Interviewer: The target is ferrous iron transport protein A from Burkholderiales: MRPEVSVPVTLDDALLRQPLQVDGIDVTGAPPEWATWLSDIGFVPGERVMLLHRAAMGGDPLVARIGLSTFALRRAEAACIQVSVPAGA

The starting antibody Fv is: VH: EVQLQQPGPVLVKPGPSVKISCKASGFNFKNYPLHWVKQSHGKSLEWIGLVFPYFGYSYYNQQFKGKATLTVDTSSSTAYMDLNSLTSEDSAVYYCTREPSKGEPEGVWGTGTTVTVSS VL: QIVLTQSPALMAASPGEKVTITCSVSSSSIGNSLHWYQQKSETSPKPWIYGTSNLASGVPVRFSGSGSGTSYSLTISSMEAEDAATYYCQQNYSLPWTFGGGTKLEIK

Predicted complex (target, then binder):
Amino acid sequence: MRPEVSVPVTLDDALLRQPLQVDGIDVTGAPPEWATWLSDIGFVPGERVMLLHRAAMGGDPLVARIGLSTFALRRAEAACIQVSVPAGA
Amino acid sequence: EVQLQQPGPVLVKPGPSVKISCKASGFNFKNYPLHWVKQSHGKSLEWIGLVFPYFGYSYYNQQFKGKATLTVDTSSSTAYMDLNSLTSEDSAVYYCTREPSKGEPEGVWGTGTTVTVSS
Amino acid sequence: QIVLTQSPALMAASPGEKVTITCSVSSSSIGNSLHWYQQKSETSPKPWIYGTSNLASGVPVRFSGSGSGTSYSLTISSMEAEDAATYYCQQNYSLPWTFGGGTKLEIK
Repeated sequence: MRPEVSVPVTLDDALLRQPLQVDGIDVTGAPPEWATWLSDIGFVPGERVMLLHRAAMGGDPLVARIGLSTFALRRAEAACIQVSVPAGA
Repeated sequence: EVQLQQPGPVLVKPGPSVKISCKASGFNFKNYPLHWVKQSHGKSLEWIGLVFPYFGYSYYNQQFKGKATLTVDTSSSTAYMDLNSLTSEDSAVYYCTREPSKGEPEGVWGTGTTVTVSS
Repeated sequence: QIVLTQSPALMAASPGEKVTITCSVSSSSIGNSLHWYQQKSETSPKPWIYGTSNLASGVPVRFSGSGSGTSYSLTISSMEAEDAATYYCQQNYSLPWTFGGGTKLEIK
């Protein structure tokens, strides 16, 4: 049985330079205004995303490419971004 | 309308530093990184680095570490680039720019600042 | 870093000729993160084509962009005098950004 394999991965746990897509934003336990902000800068379902850089100690910020843009996020913000491997990637 | 306004030409002597501003308007300044680009006369463009206004953090091209310092003042929606230890090799046009993104799909380029370092 | 090589470095075209400028990329993974800029003398670079194939606002429909993998192009279907300029390709897939060396396009 493999239902655990289907649990969405969050961006804060992604591998560097792994092409992913955004599945959604979940701000449960986070400031609710983060959902609007993350969506406004491009983290919307179906969009391509890739983690480019982590701080040397694995702390803040993470640098990510989203669509045609580059943004920095705190780990807590990236943890709100659900991701998966795109089909046919 | 999204705009990035830079000062006009500056003439400076070798040795000290110069600070170039990039005043942003027409968008939420904190939400978007600003990039800086150097163009030496008659040559292609070189990426200097970027600043993330939300964090106040800067990330640099290795070639420009120690030469350029990128900062922001969010209260005035202004980014700054400080070039230190000026030499004639720093003579160039410097642009601030916003990359293609949601809301500005083609990106935005600043008006450019010509820095001339003379002896 | 990702290297962009433009060709030709310099060309001229008569009014009405088809023009193709190429940008070769050292990595096959940049997808549509390849952009083109037009620069005329003494002005800042203008966004011209973004995301490989999308025309920036105000760009004439005679321009098009295409490509994938390691080869990208900017095409002018019918050269006009106002198209004389220098064109640069640029990738923003990864940091540092890199630019092509430019193609200076002149009118005959």

Where does it sit?

Designer: On a strand surface including target M50, V63, R65 and S69 through L73, plus neighboring loops. All poses and binding outcomes here are predicted, not measured. Numbering is sequential along each chain. HC and LC mark the antibody's heavy and light chains; other residues are the target's. Each candidate is built on and compared with the baseline, the best design so far.

Interviewer: What does HC F52Y + HC F55Y + LC H35N do?

Designer: The predicted effect is strongly negative, with no reliable pose. In the baseline, HC F52 rests against V63, F71 and A72, HC F55 against P61 and A72 through R74, and LC H35 against L68. Added polarity may suit these largely nonpolar contacts poorly.

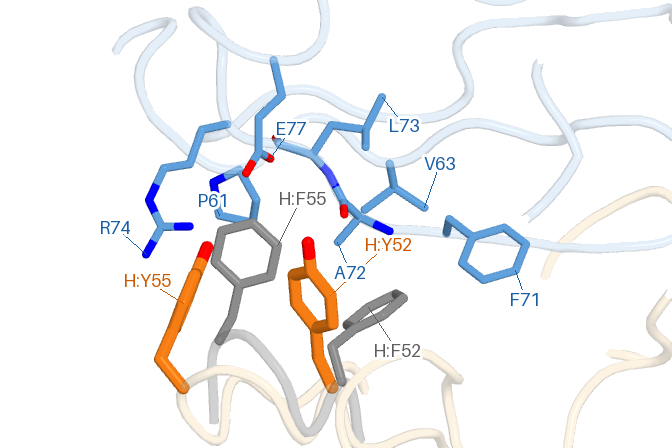
HC F52Y + HC F55Y overlaid on the baseline pose near V63, F71 and R74, with old side chains gray, new ones orange and target residues blue. Only one of the repeated predictions is pictured each time, with dashes for its possible hydrogen bonds; the text follows the consensus of the predictions, so the two can differ.

Interviewer: And HC F52N alone?

Designer: It is expected to hurt badly, again leaving the pose uncertain. A small polar amide probably cannot replace the ring covering V63, F71 and A72.

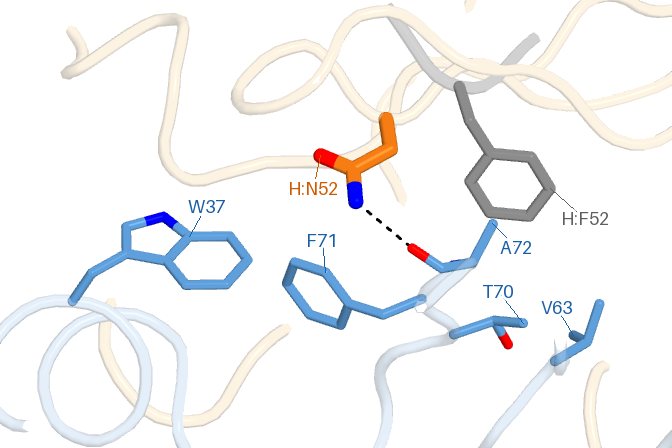
HC F52N near V63, F71 and A72.

Interviewer: How about HC E99D + HC K102F + LC N92D?

Designer: The predicted effect is heavily negative. Originally these residues hydrogen-bond to T70, S39, and R65 and L68, respectively. Without a dependable new pose, I cannot say which bonds survive.

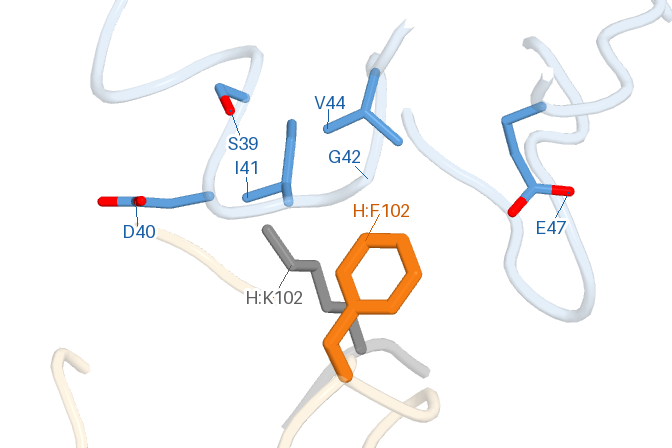
HC K102F overlaid on the baseline pose near S39, D40 and I41.

Interviewer: What about HC P100S?

Designer: The predicted effect is neutral, so the baseline stays. Serine keeps the L68 contact and the backbone hydrogen bond to S69, which needs no particular side chain. HC K102 loses its bond to S39 at no evident cost.

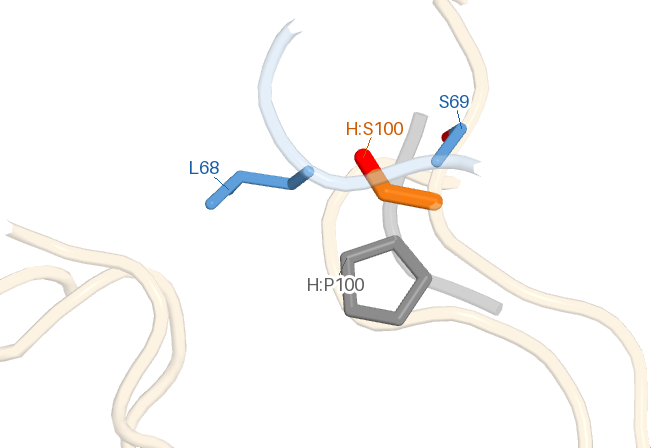
HC P100S beside L68 and S69.

Interviewer: And LC N92M + LC Y93W + LC L95M?

Designer: This is expected to help, and becomes the baseline. LC M92 gives up hydrogen bonds to R65 and L68, but LC W93 extends the M50 contact to R65 and bonds to R17 through its backbone. LC M95 now grazes L52 and V63. Broader nonpolar coverage may explain the joint gain.

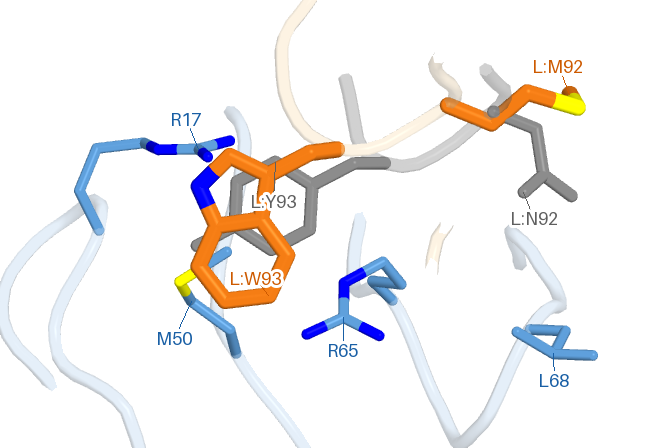
LC N92M + LC Y93W near R17, M50 and R65.

Interviewer: What happens with HC E99L + LC Y50I + LC M95W?

Designer: They are expected to hurt severely, and no trustworthy pose emerges. Leucine cannot make HC E99's side-chain hydrogen bonds to T70. LC Y50 only brushes L68, and tryptophan might crowd L52 and V63, but the cause is unresolved.

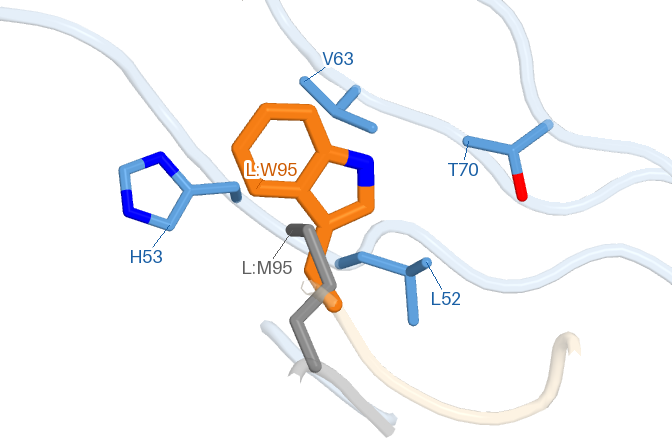
LC M95W near L52, V63 and T70.

Interviewer: And HC Y59I?

Designer: The predicted effect is positive, and it carries forward. Isoleucine still touches H53, giving up tyrosine's hydrogen bond there and its V63 contact. Neighboring HC Y57 now bonds to H53 and lies against it and A55, so the smaller residue may make room for it.

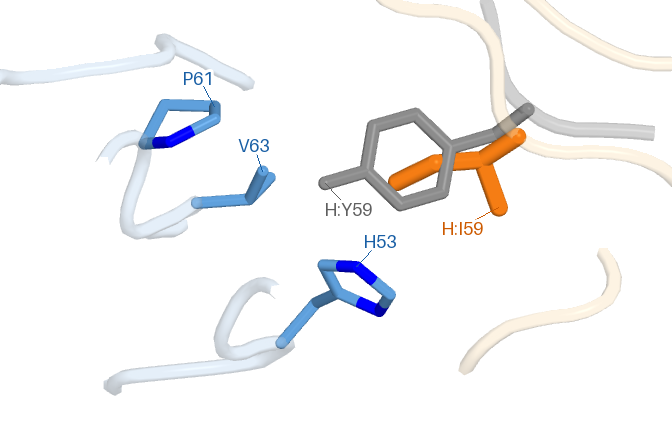
HC Y59I near H53 and V63.

Interviewer: How does HC Y57F + HC E99D + LC W93Y fare?

Designer: It is expected to hurt. Lacking a hydroxyl, HC F57 loses the H53 bond, along with the A55 contact. The shorter HC D99 keeps only a bond to T70's backbone. LC Y93 still covers M50 and R65, so I suspect the heavy-chain mutations.

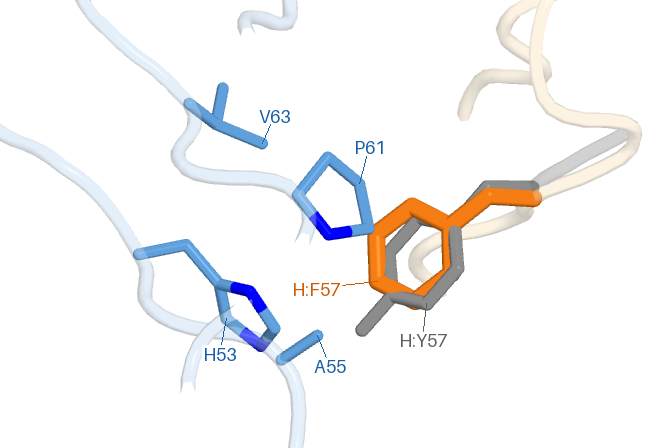
HC Y57F near H53, A55 and P61.

Interviewer: What of HC Y32E?

Designer: It is expected to make little difference, and is not kept. The ring's contact with F71 disappears, suggesting that this contact is dispensable.

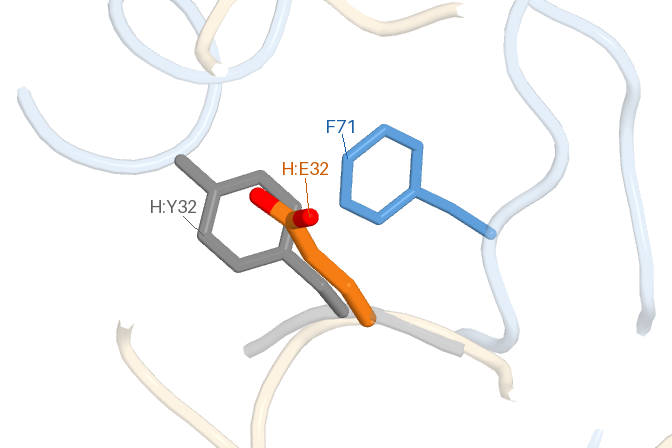
HC Y32E near F71.

Interviewer: And HC F52Y + LC S33R + LC G51I?

Designer: The predicted effect is negative. HC Y52 keeps its contacts and adds a hydrogen bond to T70, while LC I51 presses on L68, which LC H35 leaves. LC R33 bonds to G67's backbone but brings positive charge close to R65, a plausible penalty.

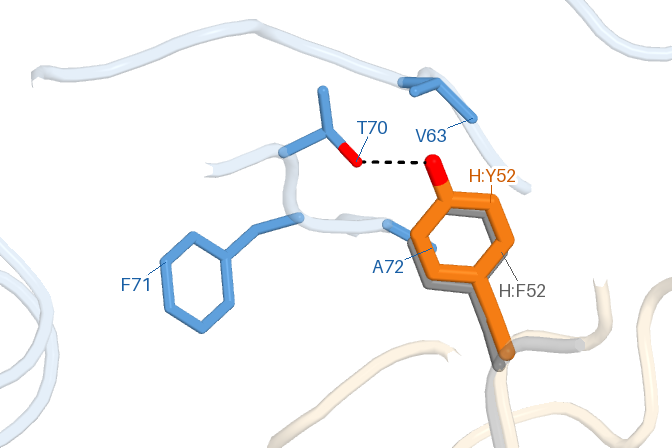
HC F52Y near V63, T70, F71 and A72.

Interviewer: What does HC F55L change?

Designer: Its predicted effect is negligible, and the baseline stands. Leucine covers the same P61, A72, L73 and R74, so nonpolar bulk seems sufficient without a ring.

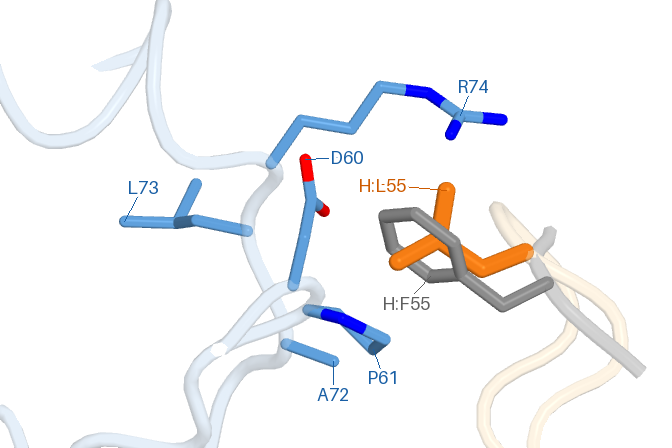
HC F55L near P61, A72, L73 and R74.

Interviewer: And HC I59Y + HC P100M + LC W93D?

Designer: The combination is expected to hurt greatly. LC D93 forms salt bridges with R17 and R65 but abandons M50. HC Y59 reclaims its H53 bond, while HC Y57 loses H53 and A55. HC M100 adds an L68 contact. The new charge pairs apparently do not compensate for the lost packing.

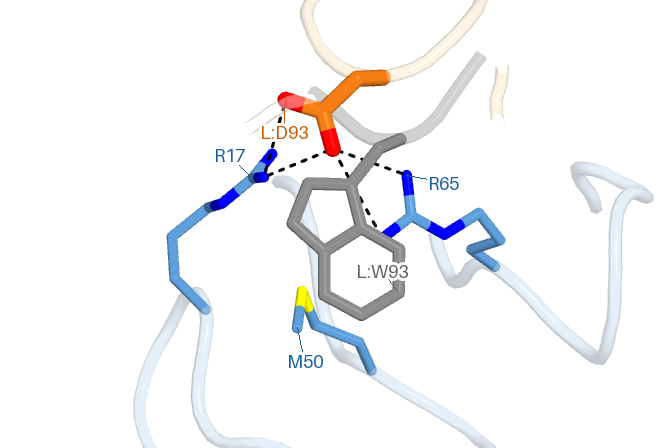
LC W93D near R17, M50 and R65.

Interviewer: How about HC Y54L + HC Y57K + HC S101R?

Designer: The predicted effect is sharply negative. HC L54 loses a faint R74 contact, and HC K57 retains only P61, dropping H53 and A55. HC R101 reaches F71, but HC K102 leaves D40. Losing the tyrosine at H53 may contribute.

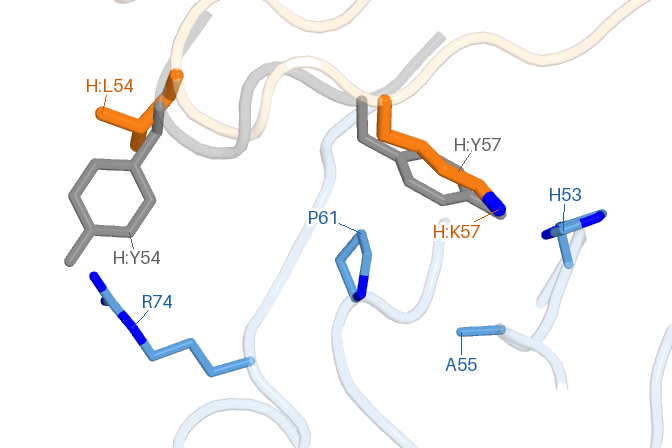
HC Y54L + HC Y57K near H53, P61 and R74.

Interviewer: And HC S101Q + LC H35F + LC M95N?

Designer: They are expected to hurt considerably. LC F35 loses histidine's L68 contact, and polar LC N95 leaves L52 and V63. HC Q101 merely skims S69 through F71. Less cover on those nonpolar residues could be responsible.

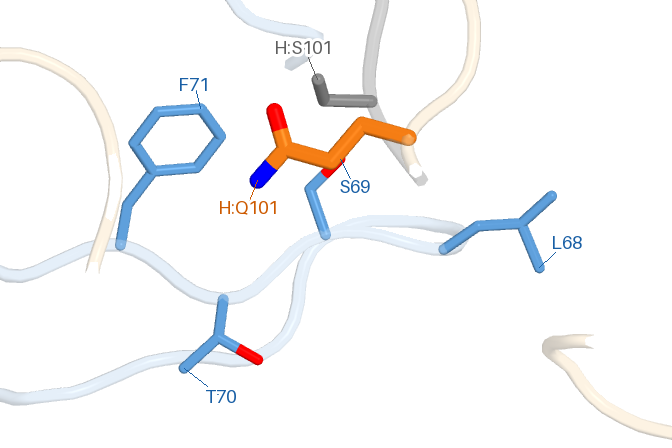
HC S101Q near S69, T70 and F71.

Interviewer: What about HC F55A + HC Y57F + HC P100G?

Designer: The predicted effect is very negative. Alanine loses P61 and L73 and hardly reaches A72 and R74, probably being too small. HC F57 loses H53 and A55, while HC G100 preserves the backbone bond to S69.

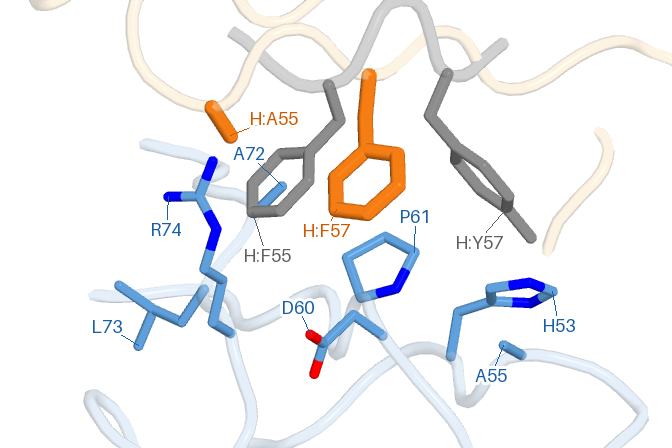
HC F55A + HC Y57F near H53, P61 and A72.

Interviewer: And HC E99S + HC S101G + LC W93Y?

Designer: They are expected to help, and form the new baseline. HC S99 gives up glutamate's contacts with S69 and T70, and HC G101 only brushes the target. HC K102, though, shifts from D40 to I41 and bonds to S69 through its backbone. Smaller residues may let this loop resettle. LC Y93 keeps M50 and R65 and adds a backbone bond to R65.

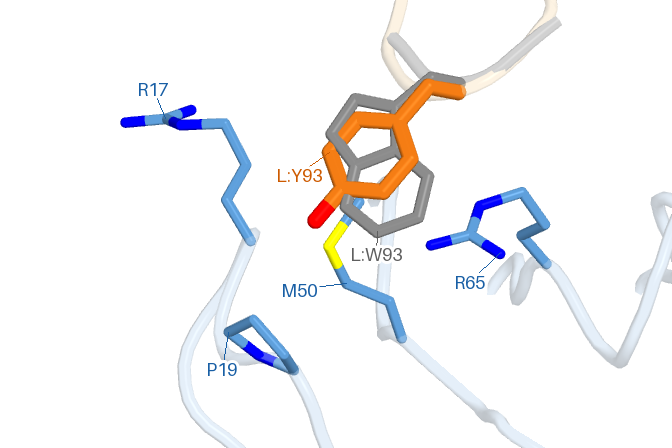
LC W93Y near M50 and R65.

Interviewer: What does HC Y54Q + HC G101Y + LC S33D do?

Designer: The predicted effect is negative. LC D33 gains a salt bridge to R65, but HC Q54 loses tyrosine's hydrogen bond and close packing with R74. HC Y101 settles on F71, perhaps displacing HC K102, which leaves I41 and F71.

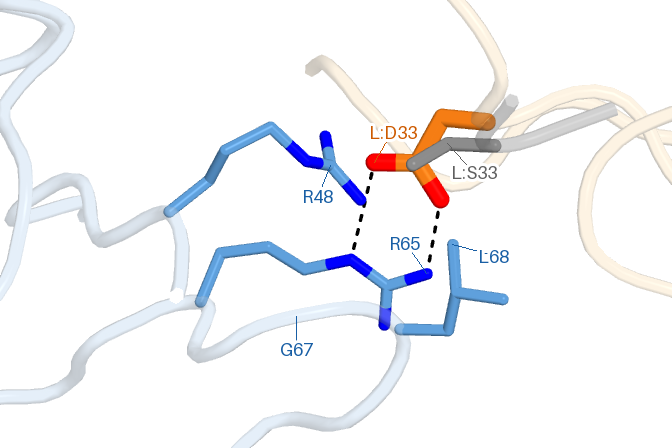
LC S33D near R65 and L68.

Interviewer: Which design comes out best overall?

Designer: The one carrying HC Y59I + HC E99S + HC S101G + LC N92M + LC L95M, with tyrosine restored at LC 93. Its predicted binding is far better than the start's, with a confident pose: VH: EVQLQQPGPVLVKPGPSVKISCKASGFNFKNYPLHWVKQSHGKSLEWIGLVFPYFGYSIYNQQFKGKATLTVDTSSSTAYMDLNSLTSEDSAVYYCTRSPGKGEPEGVWGTGTTVTVSS VL: QIVLTQSPALMAASPGEKVTITCSVSSSSIGNSLHWYQQKSETSPKPWIYGTSNLASGVPVRFSGSGSGTSYSLTISSMEAEDAATYYCQQMYSMPWTFGGGTKLEIK

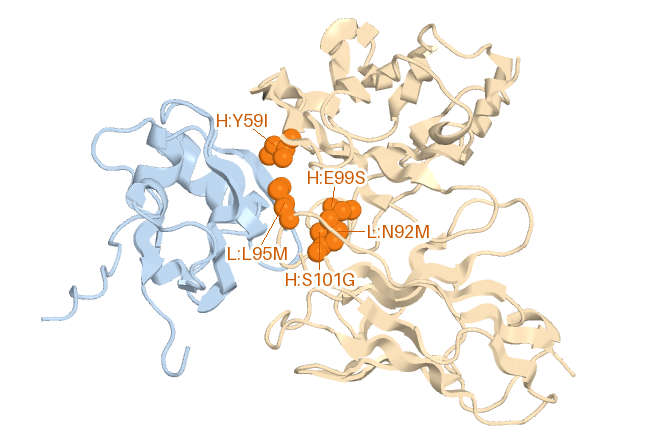
The final complex, with the target pale blue, the binder pale orange and side chains that differ from the start as orange spheres.

Interviewer: So what does this target want?

Designer: The predictions favor broad nonpolar coverage with a few well-placed hydrogen bonds. That means phenylalanine at HC 52 over V63 and T70 through A72, and phenylalanine or leucine at HC 55 beside P61 and L73. Isoleucine at HC 59 appears to let HC Y57 engage H53. The favored pose also has HC Y54 at R74, HC K102 at I41 and F71, LC H35 at L68, LC W97 at L52 and T70, and an aromatic LC 93 across M50 and R65. Small residues at HC 99 and HC 101 do well, though only as part of a combined change.

The predictions argue against a small polar residue at HC 52. More tentatively, since these come from combinations, they disfavor alanine at HC 55, removing the HC Y57 hydroxyl, placing positive charge beside R65, and trading packing for salt bridges.